# A nanobody across the helix and strands of a putative pre-16S rRNA nuclease

The site posed a mixed chemical problem: a helix bearing polar and acidic side chains needed hydrogen-bond and charge partners, while nearby strands and loops offered hydrophobic surface to cover. The target was a putative pre-16S rRNA nuclease from the Terrabacteria group, possibly a single domain of it. All structures and binding effects here were model predictions, and experiments might disagree.

Target sequence: MSRLLGLDIGEKRIGIAISDAMGWIATPHSVYLRVGYGPDVRHIQQLMQQLGADSVVVGLPRNMDGSLGPSAMKAQAFADKLTEAGIPVTFWDERLSTVSAQRSLIEGGMRRQQRRDTVDKVAAAVILQAYLDAHTNQ

Starting nanobody, numbered sequentially like the target: QVQLVESGGGLVQAGGSLRLSCAASGIGHSLLSMAWYRQDPGKQRALVARIYPDGETTYDDSVKGRFTISRDNAKNTVHLQMNSLKPEDTAVYYCNALSSENLDRYWGQGTQVTVSS

The nanobody's framework and CDR2 lay against the target helix, CDR1 reached a loop, and CDR3 covered the strands. Each mutant was built on, and compared with, the best design so far, the incumbent.

## The helix face and the hydrophobic patches

R50->K with R105->P made predicted binding far weaker. Binder R50 had formed a salt bridge with target D80 and rested against Q76, while binder R105 had hydrogen-bonded to the backbone of target V89 and lain on F91. Lysine keeps the charge with less reach, and proline constrains the backbone, but no reliable pose emerged to show which mattered.

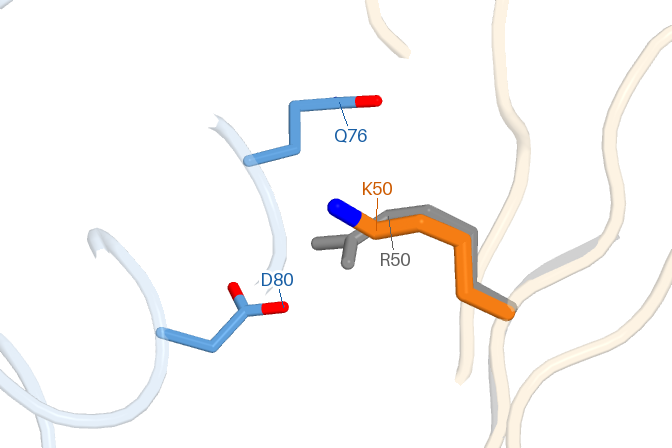
R50->K near target Q76 and D80, overlaid on the earlier pose, with the old side chain gray, the new one orange and target residues blue. The close-ups each come from a single predicted structure, whose polar contacts are dashed; a bond that most other predictions lack is treated as absent in the text.

The sequence containing L32->I and L103->W was predicted to bind far more loosely. Binder L32 had touched target L68, and binder L103 had nestled among target L60, R62, F91, W92 and D93. The mutant could not be placed with confidence. Tryptophan may have been too bulky, though isoleucine's different branching could also have contributed.

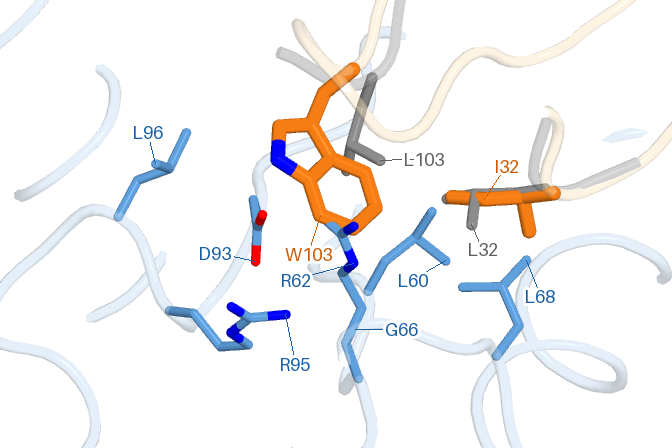
L32->I and L103->W near target L60, R62, L68 and D93, overlaid on the earlier pose.

The complex bearing Y52->H and L103->W was also likely far looser, by prediction, and its arrangement was uncertain. Binder Y52 had covered target L68 and M73 and hydrogen-bonded to Q76, a reach that the shorter histidine might not match. The recurrence of W103 raised suspicion without isolating its effect.

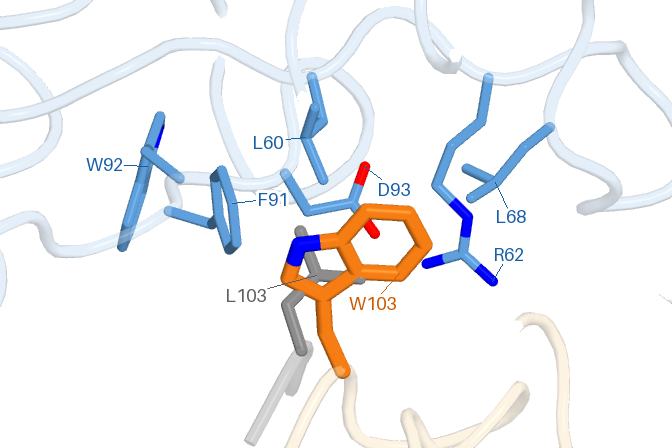
L103->W near target L60, R62, F91, W92 and D93, overlaid on the earlier pose.

## CDR3, the strand edge and CDR1

When S99->A and N102->G were introduced, the computed verdict was improvement, and this mutant became the incumbent. Neither position held a steady target contact before or after. Between them, however, binder S100 added a hydrogen bond to target R62 alongside its existing backbone bond, suggesting that the loop had settled differently.

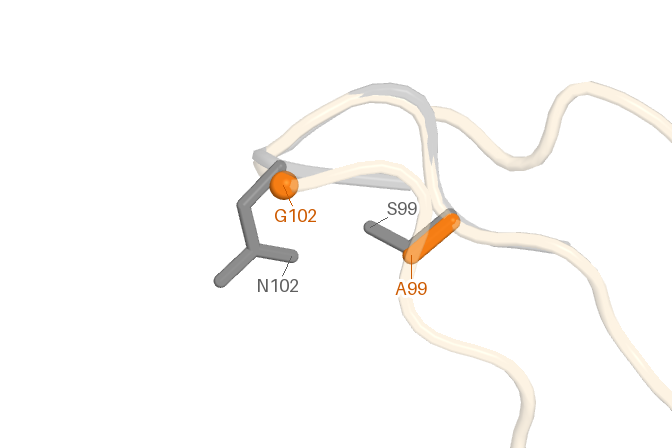
S99->A and N102->G, with no target residue close enough to draw.

Taking on L31->I, S33->I, P53->S and R105->Q brought a predicted loss of binding. Binder position 33 traded its hydrogen bond to target Q76 for contact with L68. Binder Q105 kept the bond to the target V89 backbone but no longer lay on F91. Positions 31 and 53 remained without steady contacts, and the loss could not be assigned to one mutation.

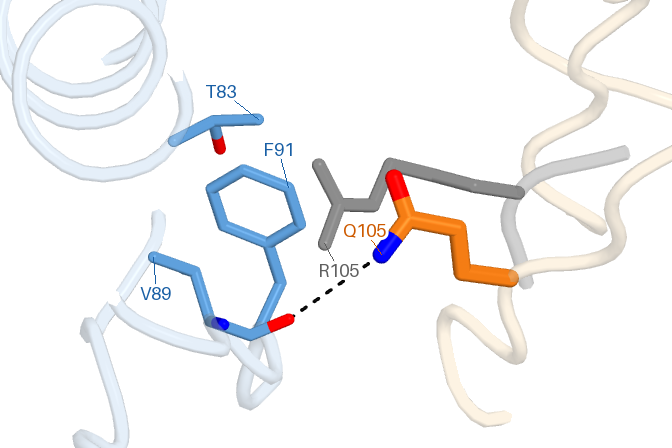
R105->Q near target T83, V89 and F91.

The S100->Y, R105->W mutant bound far more weakly than the incumbent in the prediction, with no dependable pose. Large aromatics had replaced the binder's hydrogen-bonding partners for target R62 and V89, and either could have crowded the interface.

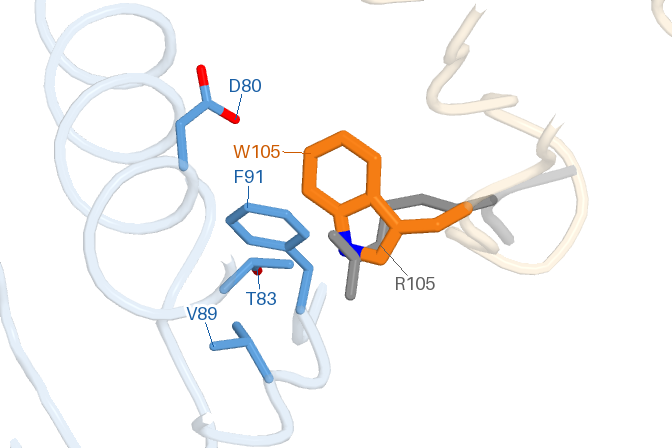
R105->W near target D80, T83, V89 and F91, overlaid on the earlier pose.

S33->T with R105->Q made predicted binding stronger, and both were carried forward. Binder T33 only grazed target L68 and Q76, giving up serine's hydrogen bond. This time binder Q105 kept both the bond to target V89 and the contact with F91. Arginine's charge thus appeared dispensable, although the contacts did not explain the gain.

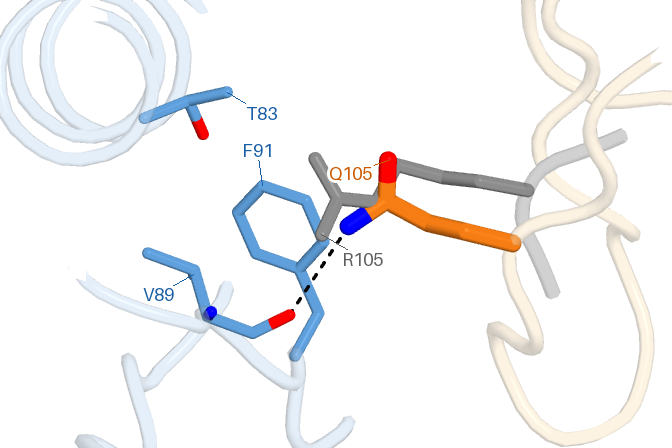
R105->Q beside target T83, V89 and F91.

## CDR1 and CDR2 along the helix and loop

The sequence containing T33->S and E56->D was predicted to bind about as tightly as the incumbent, which stayed. Binder S33 regained the hydrogen bond to target Q76, while the shorter D56 no longer reached target M73. The effects may have cancelled, or both may have been small.

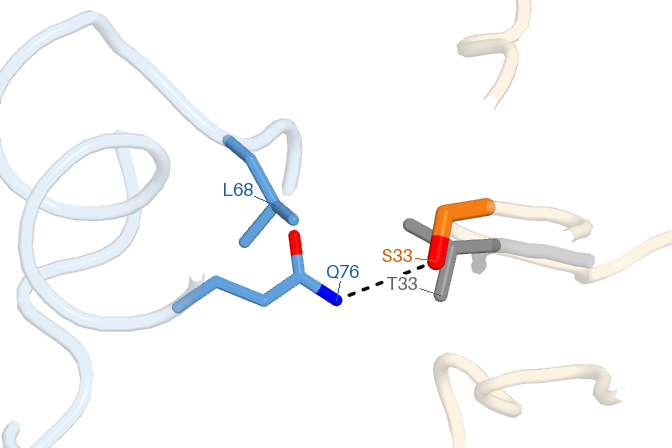
T33->S near target L68 and Q76.

The modelled complex bearing R50->P and Y52->L was likely far looser, and no trustworthy pose was found. Proline could not supply the salt bridge to target D80, nor leucine the hydrogen bond to Q76. Proline might also have distorted the binder's strand.

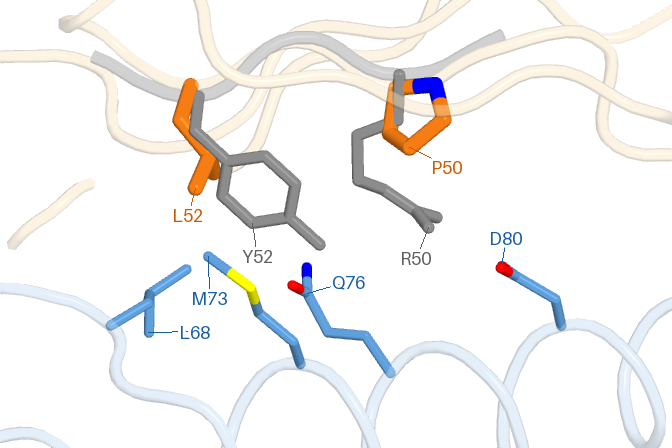
R50->P and Y52->L near target L68, M73, Q76 and D80, overlaid on the earlier pose.

With S30->R and P53->D introduced, the computed verdict was improvement, giving a new incumbent. Binder S30 had made no steady contact, whereas the long arginine hydrogen-bonded to the backbone of target D65. Binder D53, like the proline, made none, but neighboring Y52 now also leaned on target Q76. Either mutation could have helped.

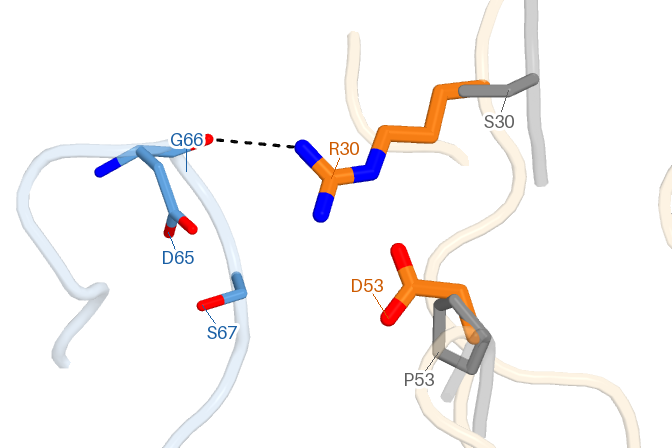
S30->R and P53->D, with target D65, G66 and S67.

Adopting R50->H and Q105->W led to a large predicted loss of binding and an unresolved pose. Histidine, short and mostly neutral, was a poor candidate for the salt bridge to target D80. Tryptophan might also have fitted badly where binder Q105 had lain against target F91.

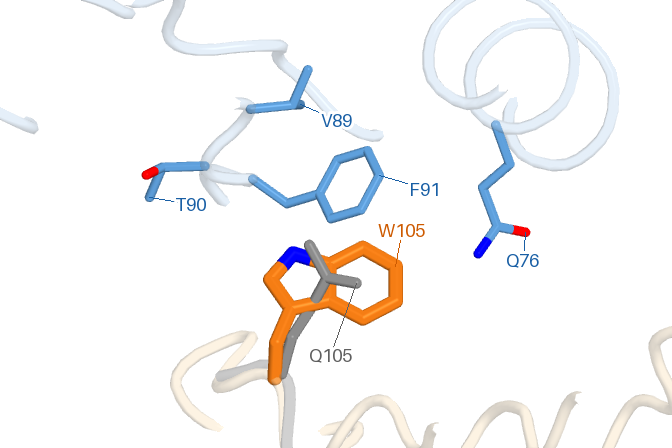
Q105->W near target Q76, V89, T90 and F91, overlaid on the earlier pose.

## Around binder position 103

Against the incumbent, the Y52->H, L103->Q mutant was predicted to bind far more weakly. Binder H52 still covered target L68 and M73 but lost Q76, and Q103 held none of leucine's contacts. The hydrogen bonds from binder R30 to target D65 and from binder S100 to target R62 were lost too, though the S100 backbone bond remained. A polar amide plausibly suited the largely hydrophobic patch poorly, but H52 may have shared the blame.

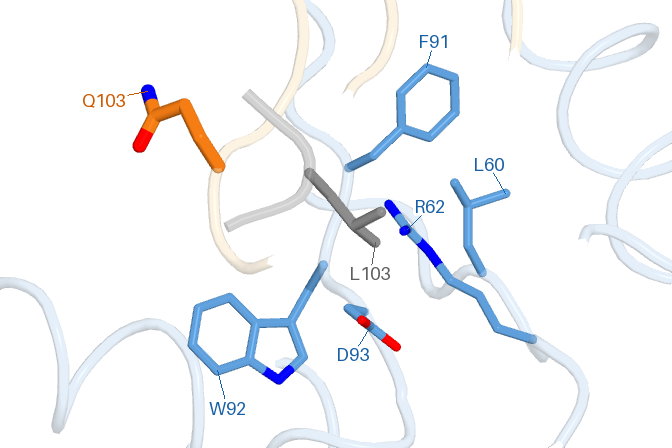
L103->Q near target L60, R62, F91, W92 and D93.

G102->F with L103->P made predicted binding far weaker and left the pose in doubt. Binder G102 had only brushed target F91, beside L103 in its patch. A bulky ring followed by a rigid proline may have reshaped the loop as well as removing leucine's packing.

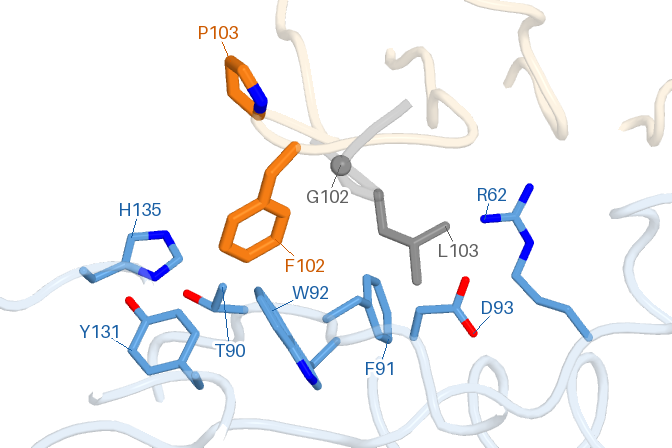
G102->F and L103->P near target R62, F91, W92 and D93, overlaid on the earlier pose.

## The margins of the interface

The sequence containing G28->T, D54->G, T57->I and T58->V was predicted to bind more tightly and became the incumbent. None of these binder positions made steady target contact before or after, so the contacts offered no explanation. An indirect effect on loop shape was possible.

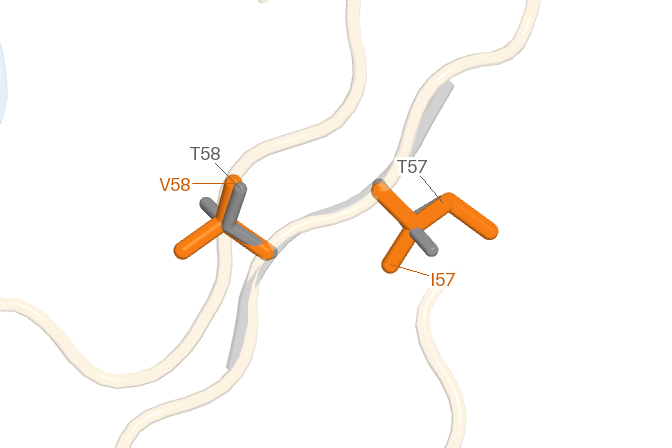
T57->I and T58->V, with no target residue close enough to draw.

The modelled complex bearing L98->F and Q105->M was likely looser than the incumbent's. Binder L98 had only skimmed target L60, L68, Q76 and F91, and phenylalanine packed properly against L60, L68 and F91. Binder M105, however, held neither the bond to target V89 nor the contact with F91. The added packing apparently did not compensate, and may itself have displaced position 105.

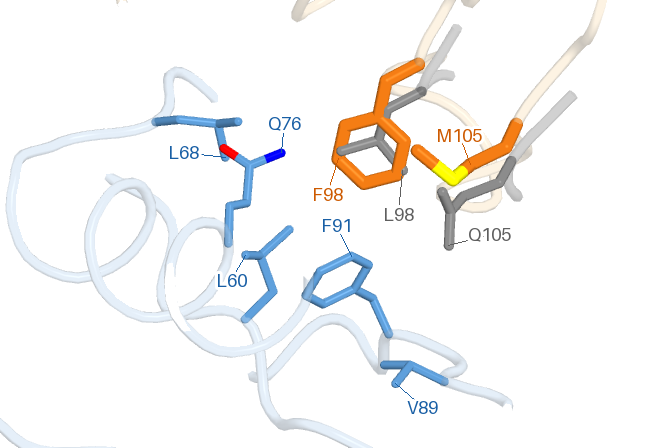
L98->F and Q105->M near target L60, L68, Q76, V89 and F91.

## What the target wanted

The best design carried G28->T, S30->R, S33->T, P53->D, D54->G, T57->I, T58->V, S99->A, N102->G and R105->Q. It had a confidently modelled interface and was predicted to bind far better than the start.

Final sequence: QVQLVESGGGLVQAGGSLRLSCAASGITHRLLTMAWYRQDPGKQRALVARIYDGGEIVYDDSVKGRFTISRDNAKNTVHLQMNSLKPEDTAVYYCNALASEGLDQYWGQGTQVTVSS

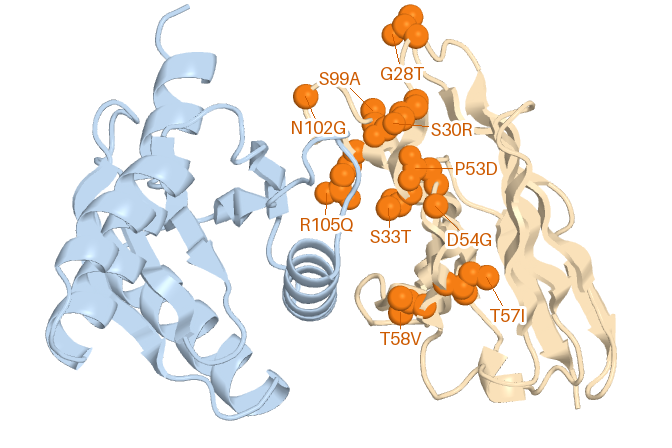
The final complex, with the target pale blue, the binder pale orange and side chains differing from the start as orange spheres.

On the helix, the predictions favored arginine at binder position 50 for target D80, and tyrosine at 52 to cover target L68 and M73 while bonding to Q76. Binder Y37, Q44, A46 and L47 supported this face around target D80, E84 and G86, but were never varied.

Along the strands and loops, they favored leucine at binder 103 for the patch around target L60 and F91, and glutamine or arginine at 105 to bond to the target V89 backbone. The best design also used serine at 100 for target R62, arginine at 30 for the target D65 backbone, and leucine at 32 for target L68.

The predictions argued against replacing binder R50, Y52 or L103, and against tryptophan, proline or methionine at 105, whereas changes outside the steady contacts featured in several gains. Because mutations always came in groups, these preferences remained inferences.